Biochemist: The target is the putative HTH-type transcriptional regulator YybR, with this sequence: MTKPTQKRGTGCPVTFALDSFGDRWSLIIIRDIMVHGKKTYTAFLESDESIATNILINRLKQLETDGIVKKTRDPENRRSYTYTLTSKGRDLAPVLMEMIRWSGKYDTRPEAMKDAANAITQDPEDFERRLRETAP

The starting minibinder is: QSLAGMSDEERFSRLFSALIERLAEFGFTKDEVGNWIAENADGDLASLAAAIKAEREDEDSEFFDALFMLLGDMDDLDDPDEIIEALEQ

Predicted starting complex, target first:
């Protein structure tokens, strides 16, 4: 008999969000789609955060099961798949933007990247539109 | 290097890398192999080994000819460590 999994879902909207993307990797994958235009398993594997090969497989499957990403086979190359965001997934653009703004306010390290937070401050509607358009 | 003492995550990574490298010798791109692994295996080492076994045993599968040449008449395709050692030759 395996141990029960950790209890999920209390009706709290914060815990619903954490169940959906509260792990280390889900928002990194979403960022890679929205900011870097990545679409394939091997492109995601090349992230600077160095996600392990087996973990990435499981996270992509979970994001698909949760309706955040959709996997599409190239009709002209049956070995080729791309991952795109669903409407539910694209609605995470404001969430990513607020994480960027919060990090821009508090990260004081010399290597901290501030350009995205500054761009959001100058024109948040344009920034969101670009995220949503990069993630078709 | 010896597989003894490696975690399953490390073994998965080695098997993944070996597949990419050896199937490239047959003209398959990194994306084609990576997509196949992601579609046909869970992030579990045994599931990847099972997917390789199934592909080598199915004459109509995408990688049959390559895996047959790489793994040949290998008797124990249920053991991921044996597959890793064969592909890293």
């Amino acid at each position: 008999m395996t141990k029960p999994t950790q209890k999920r879902g209390t009706g709290c909207p914060v815990t619903f969000a954490l169940d959906s993307f509260g792990d280390r990797w889900s928002l990194i994958i979403i960022r890679d789609i929205m900011v870097h235009g990545k679409k394939t398993y091997t492109a995601f594997l090349e992230s600077d955060e160095s996600i392990a090969t087996n973990i990435l497989i499981n996270r992509l499957k979970q994001l698909e099961t949760d309706g955040i990403v959709k996997k599409t086979r190239d009709p002209e190359n049956r070995r080729s798949y791309t991952y795109t965001l669903t409407s539910k997934g694209r609605d995470l653009a404001p969430v990513l933007m607020e994480m960027i703004r919060w990090s821009g306010k508090y990260d004081t390290r010399p290597e901290a990247m501030k350009d995205a937070a500054n761009a959001i401050t100058q024109d948040p509607e344009d920034f969101e539109r670009r995220l949503r358009e990069t993630a078709p | 290097q010896s597989l003894a003492g490696m975690s399953d995550e490390e073994r998965f990574s080695r098997l993944f890398s070996a597949l990419i490298e050896r199937l490239a010798e047959f003209g398959f791109t990194k994306d084609e192999v990576g997509n196949w692994i992601a579609e046909n295996a869970d992030g579990d080492l045994a599931s990847l080994a099972a997917a390789i076994k199934a592909e080598r045993e199915d004459e109509d599968s995408e990688f049959f000819d390559a895996l047959f040449m790489l793994l040949g008449d290998m008797d124990d395709l249920d053991d991921p460590d044996e597959i890793i050692e064969a592909l890293e030759q």

Structural biologist: None of these binders has been made or assayed, so every structure and outcome is a prediction.

Biochemist: The first trial is p.Ala41Tyr in the binder. What happens?

Structural biologist: Computed binding goes down sharply. Binder Ala41 sits in a loop and hydrogen-bonds through its backbone to target Lys61. With tyrosine there, the binder cannot be placed reliably on the target. Tyrosine offers the same backbone, so I suspect its bulky ring does not fit. The starting design remains the parent, the best design so far.

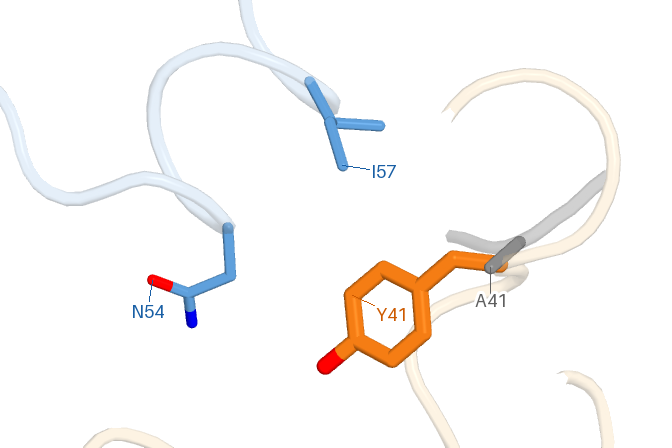
The p.Ala41Tyr swap, with the old side chain in gray, the new one in orange, and target Asn54 and Ile57 in blue. In every panel, a dashed line is a polar contact in that particular model; only those that persist from model to model count as bonds in the text.

Biochemist: What about p.Phe28Met + p.Glu32Tyr + p.Asp42Leu?

Structural biologist: The predicted effect is strongly negative. In the parent, loop residue Phe28 and Glu32 of helix 2 rest against target Arg79, with Glu32 forming a salt bridge to it. Binder Asp42, in a loop, pairs with target Lys61. The variant gives no dependable complex. Removing acids that face basic residues is a plausible cause, but this trial cannot single out one swap.

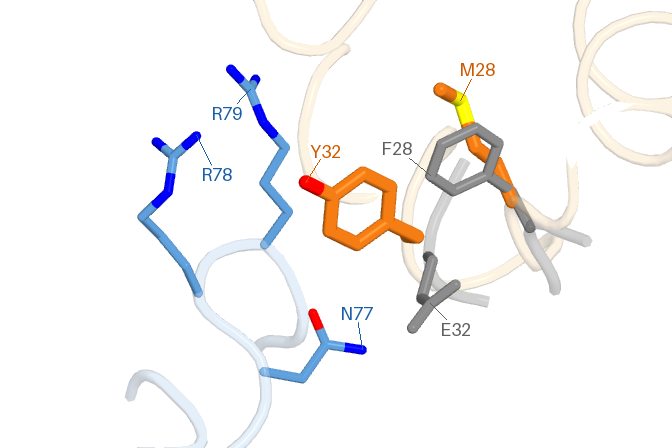
The p.Phe28Met + p.Glu32Tyr swaps, with target Asn77, Arg78 and Arg79.

Biochemist: How does p.Phe16Glu fare?

Structural biologist: Predicted binding is greatly reduced. From binder helix 1, Phe16 nestles against target Tyr41, Leu45 and Thr53. Glutamate would put a charge against that largely nonpolar patch, where shedding its water is probably costly. No convincing bound arrangement emerges.

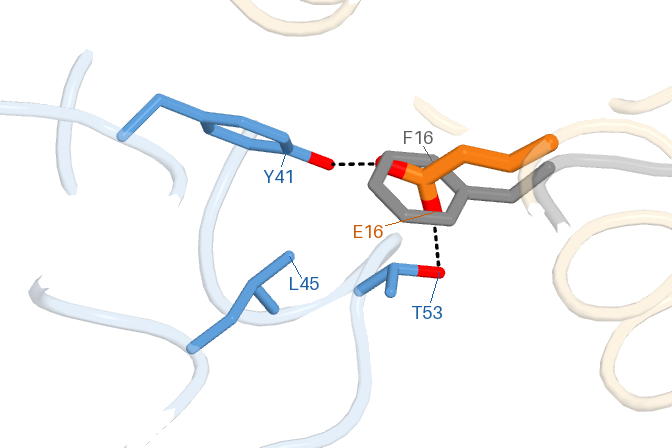
The p.Phe16Glu swap, with target Tyr41, Leu45 and Thr53.

Biochemist: Back at binder position 41, what does p.Ala41Glu do?

Structural biologist: Computed binding drops steeply. As with tyrosine, the binder's placement becomes uncertain, so I cannot follow the backbone bond to target Lys61. An aromatic and an acidic replacement both fare badly, which suggests that size is the problem.

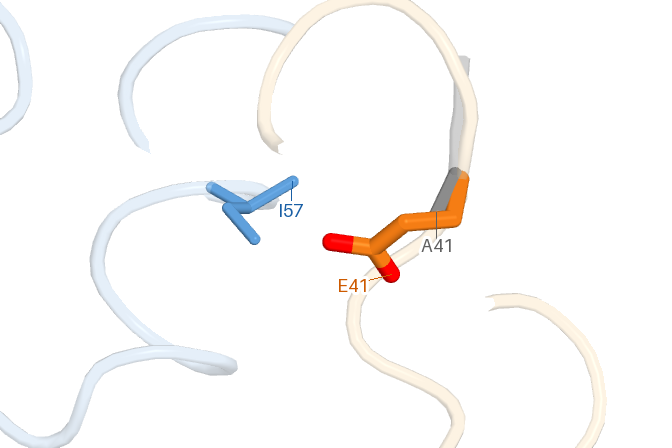
The p.Ala41Glu swap, with target Ile57.

Biochemist: And p.Asp31Leu?

Structural biologist: It has a large negative predicted effect. Asp31, on binder helix 2, hydrogen-bonds to target Thr42. A leucine side chain cannot do that, and the variant has no trustworthy docked structure. I infer that this polar contact helps position the helix.

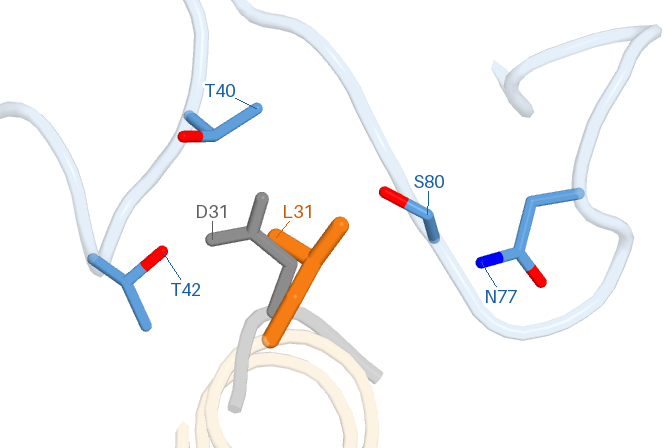
The p.Asp31Leu swap, with target Thr40, Thr42, Asn77 and Ser80.

Biochemist: What comes of p.Glu39Ser?

Structural biologist: Predicted binding is essentially unchanged, and the parent stays. Glu39, on binder helix 2, forms a salt bridge with target Lys71 and lies against target Tyr81. Serine keeps only the tyrosine contact. Elsewhere, binder Asn35 gains a hydrogen bond to the backbone of target Tyr41, while binder Lys30 leaves target Thr42 and binder Ala41 loses its bond to target Lys61. The gain may offset the losses, or those contacts may contribute little.

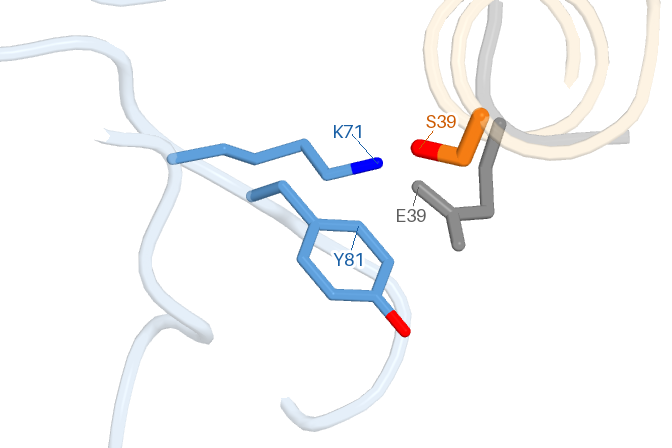
The p.Glu39Ser swap, with target Lys71 and Tyr81.

Biochemist: And p.Glu39Asp, at the same position?

Structural biologist: Computed binding goes up, and this becomes the parent. Aspartate keeps the contacts with target Lys71 and Tyr81, adding a salt bridge to target Arg73 and a hydrogen bond to that same tyrosine. The backbone of binder Ala38 also bonds to target Lys61, and binder Glu62 forms a salt bridge with target Arg79. The charge is the same, so the shorter side chain probably places it better.

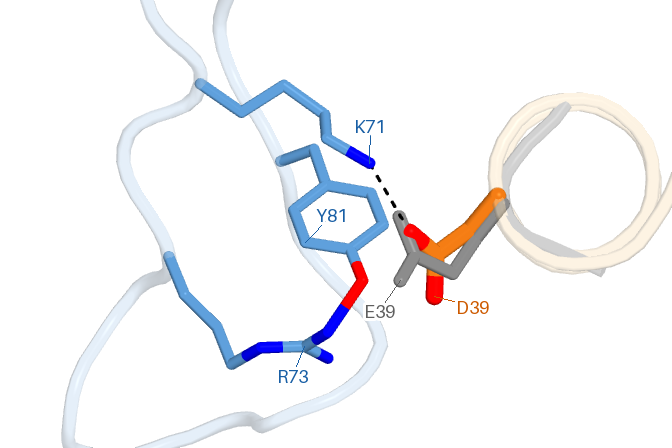
The p.Glu39Asp swap, with target Lys71, Arg73 and Tyr81.

Biochemist: On that parent, what does p.Asn35Asp give?

Structural biologist: Computed binding holds about level, so the swap is not kept. Like the asparagine, Asp35 on binder helix 2 leans on target Tyr81, and it adds a hydrogen bond to that residue's backbone. Binder Asp31 also settles against target Thr42. Extra contacts do not always improve predicted binding.

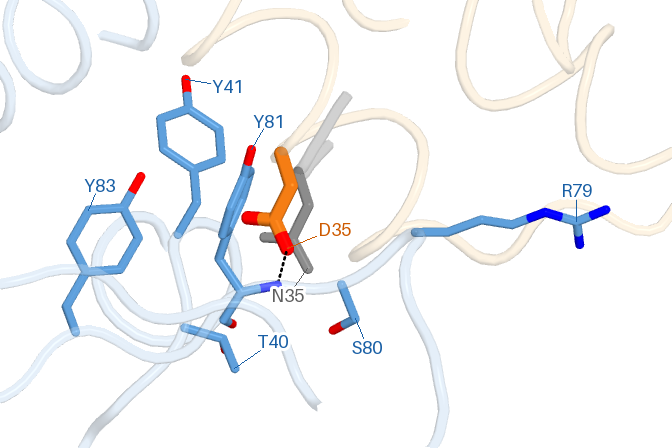
The p.Asn35Asp swap, with target Tyr41, Tyr81, Tyr83 and their neighbors.

Biochemist: What about the combination p.Ser13Asp + p.Asn35Asp + p.Glu62Asp?

Structural biologist: The predicted effect is positive, and all three swaps enter the parent. Position 13, on binder helix 1, only grazes target Thr53 before and after. Binder Asp35 again bonds to the backbone of target Tyr81. In a binder loop, Asp62 keeps the glutamate's contact and salt bridge with target Arg79 and also pairs with target Arg78. Since p.Asn35Asp alone is neutral, the new salt bridge is an appealing explanation, but neither of the other swaps is tried by itself.

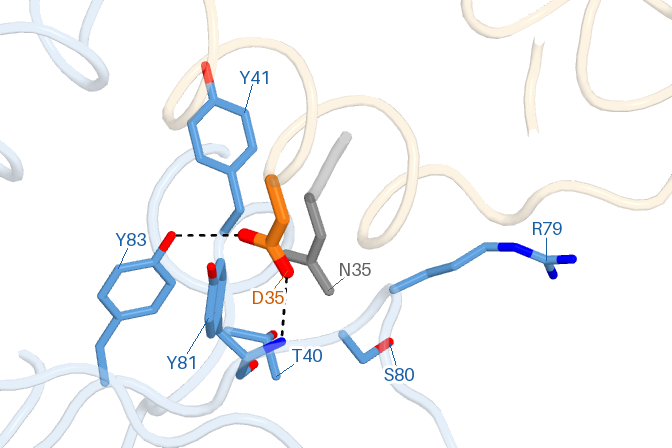
The p.Asn35Asp swap from this combination, with target residues including Arg79, Ser80 and Tyr81.

Biochemist: How does p.Phe12Tyr compare?

Structural biologist: Predicted binding is reduced. On binder helix 1, either ring sits against target Thr53, Asn54 and Ile57, so the local contacts do not explain it. Binder Asp42 does lose its salt bridge with target Lys61, perhaps because accommodating the hydroxyl shifts the binder.

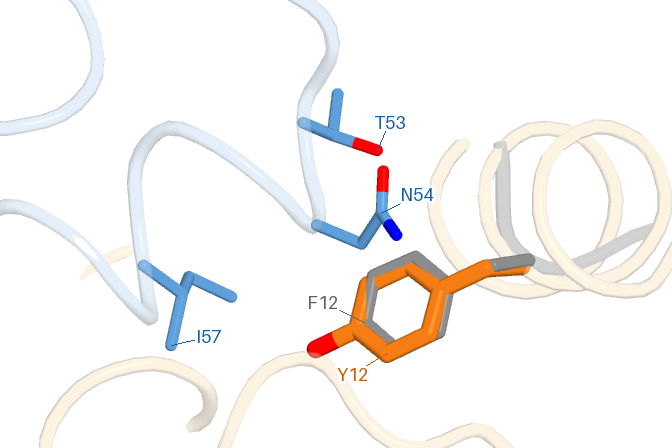
The p.Phe12Tyr swap, with target Thr53, Asn54 and Ile57.

Biochemist: What does p.Glu21Ser do?

Structural biologist: The predicted effect is about neutral, and the parent stands. Neither side chain at this spot on binder helix 1 makes a lasting contact with the target, which probably explains why the charge is dispensable.

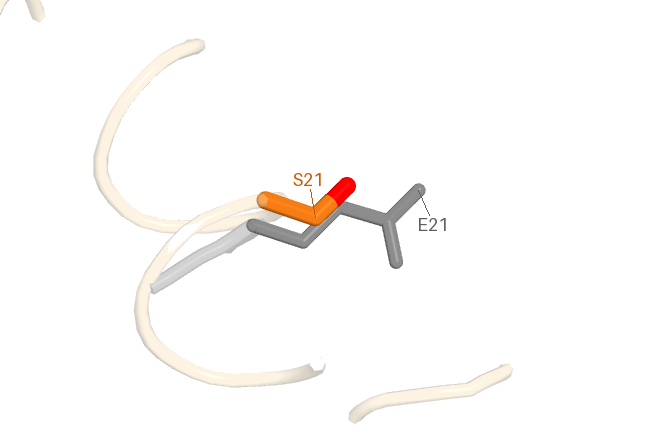
The p.Glu21Ser swap, with no target residue near enough to draw.

Biochemist: And p.Ile37Leu?

Structural biologist: Computed binding goes down. Ile37, on binder helix 2, just brushes target Ile57. Leucine makes fuller contact there, but binder Phe16 loses touch with target Leu45. Moving the side chain's branch point may improve one contact at the expense of a more useful one.

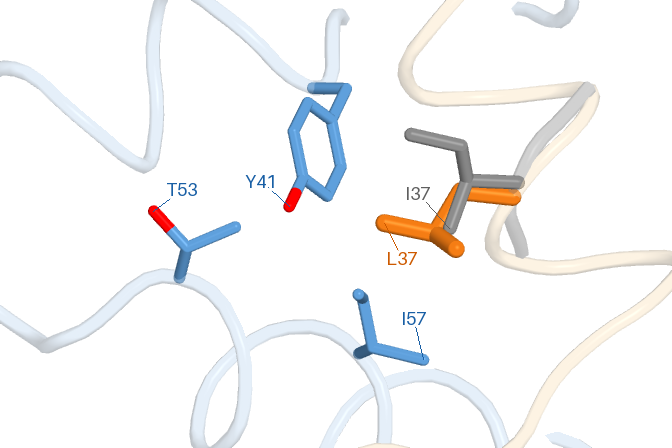
The p.Ile37Leu swap, with target Tyr41, Thr53 and Ile57.

Biochemist: One residue along, what happens with p.Ala38Leu?

Structural biologist: Predicted binding is improved, making this the parent. Binder Ala38 offers only its backbone hydrogen bond to target Lys61. Leucine preserves that and fits against target Leu60, Lys61 and Tyr83, while binder Asp13 gains a hydrogen bond to target Thr53. The larger side chain seems to cover nonpolar surface that alanine cannot reach.

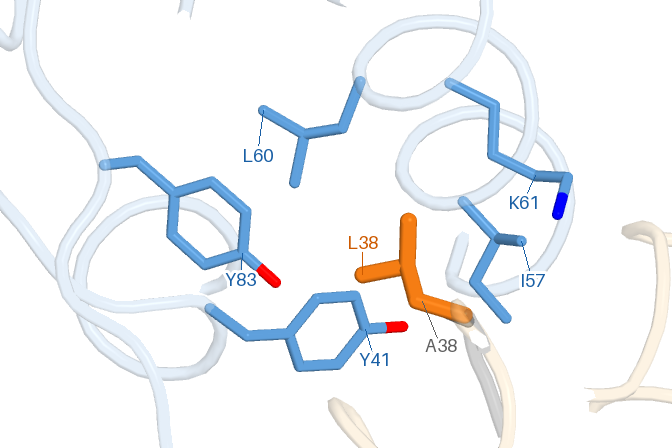
The p.Ala38Leu swap, with target Tyr41, Ile57, Leu60, Lys61 and Tyr83.

Biochemist: What is the result of p.Glu9Lys + p.Phe12Trp + p.Ala41Gly?

Structural biologist: Computed binding hardly moves, so none is carried forward. On binder helix 1, Lys9 gives up the glutamate's contact with target Ala52. Binder Trp12 stays against target Asn54 and Ile57, and its contact with target Thr53 becomes a hydrogen bond. Binder Gly41 retains the backbone bond to target Lys61, consistent with a preference for small residues, and binder Asp42 now also rests on that lysine. However, binder Asp13 loses its bond to target Thr53, and binder Phe16 parts from target Leu45. Opposing effects could be cancelling.

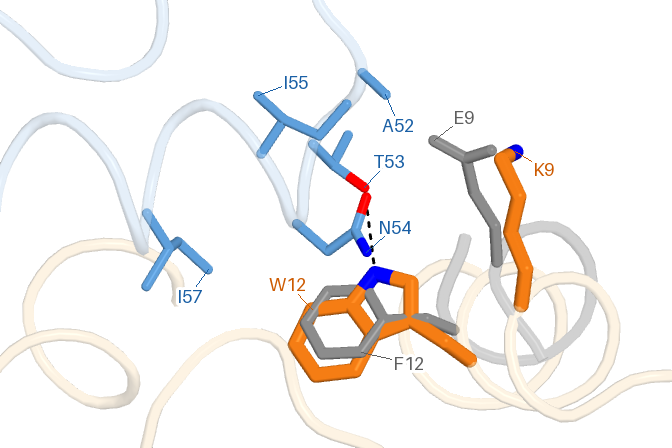
The p.Glu9Lys + p.Phe12Trp swaps, with target Ala52, Thr53, Asn54, Ile55 and Ile57.

Biochemist: What about p.Glu32Tyr on its own?

Structural biologist: Predicted binding is severely reduced. In this parent, Glu32 lies against target Asn77 and Arg79, hydrogen-bonding to the first and forming a salt bridge with the second. Tyrosine merely rests on the arginine. Binder Phe28 and Asp62 also stop packing against target Arg79, and Asp62 loses its salt bridge to target Arg78. The glutamate appears to organize the contacts around this basic target loop. This swap could have contributed to the earlier drop with p.Phe28Met and p.Asp42Leu, though the parent differs.

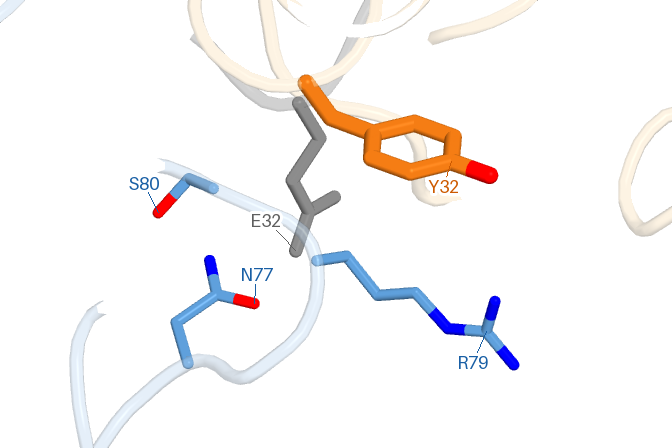
The p.Glu32Tyr swap, with target Asn77, Arg79 and Ser80.

Biochemist: How does p.Ile20Val turn out?

Structural biologist: Computed binding rises, and the swap joins the parent. Neither residue at this position on binder helix 1 touches the target consistently, and the only contact change is that binder Phe12 comes away from target Ile57. The contacts do not explain the gain.

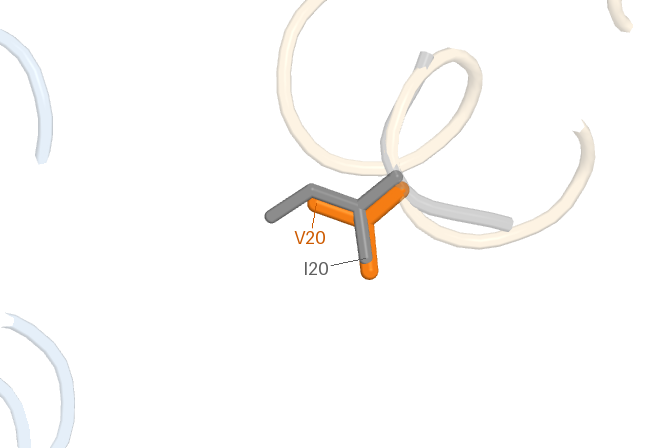
The p.Ile20Val swap, with no target residue close enough to show.

Biochemist: And p.Phe16Ala?

Structural biologist: The predicted effect is negative, so the parent is retained. Where the binder's phenylalanine covers target Tyr41, Leu45 and Thr53, alanine scarcely reaches the threonine. Binder Phe12 regains target Ile57, but binder Asp31 sits less snugly on target Thr42. The drop is milder than with glutamate, albeit on a different parent, suggesting that leaving this patch bare costs less than putting a charge on it.

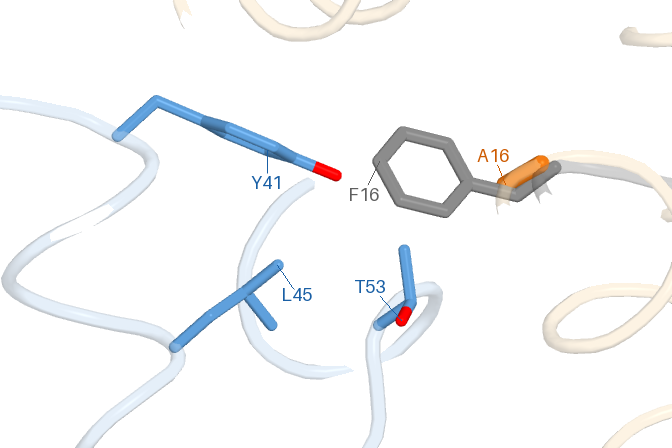
The p.Phe16Ala swap, with target Tyr41, Leu45 and Thr53.

Biochemist: Which design is best overall?

Structural biologist: The one carrying p.Ser13Asp + p.Ile20Val + p.Asn35Asp + p.Ala38Leu + p.Glu39Asp + p.Glu62Asp. Its predicted binding is greatly improved over the start, and its interface is modelled with confidence. Its sequence is: QSLAGMSDEERFDRLFSALVERLAEFGFTKDEVGDWILDNADGDLASLAAAIKAEREDEDSDFFDALFMLLGDMDDLDDPDEIIEALEQ

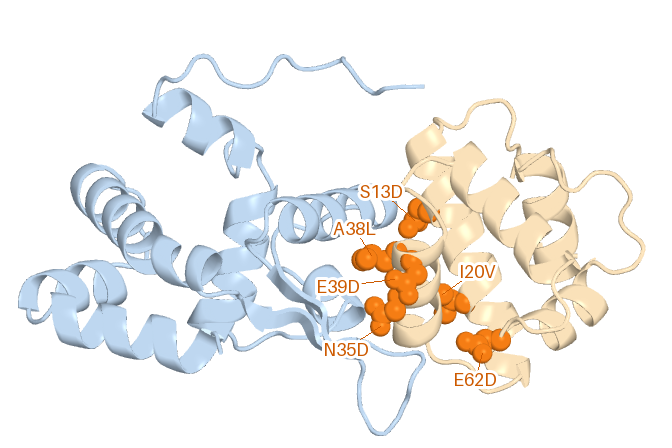
The whole final complex, with the target in pale blue, the binder in pale orange, and side chains that differ from the start as orange spheres.

Biochemist: So what does this target want from a binder?

Structural biologist: The predictions favor nonpolar anchors together with well-placed acids. Binder Phe16 covers target Tyr41, Leu45 and Thr53, binder Leu38 reaches target Leu60, Lys61 and Tyr83, and binder Phe12 lies against target Thr53 and Asn54. Among the binder's acids, Asp31 hydrogen-bonds to target Thr42, Glu32 engages target Asn77 and Arg79, and the short Asp39 meets target Lys71, Arg73 and Tyr81. Aspartates at binder positions 13, 35 and 62 are favored as a group, and valine at 20 for reasons that remain unclear.

On the binder, the predictions argue against enlarging residue 41, putting a charged or tiny side chain at 16, or trading the acids at 31 and 32 for hydrophobic or aromatic residues. Even tyrosine at 12 and leucine at 37, conservative as they look, lower computed binding, and each comes with a lost contact elsewhere in the interface.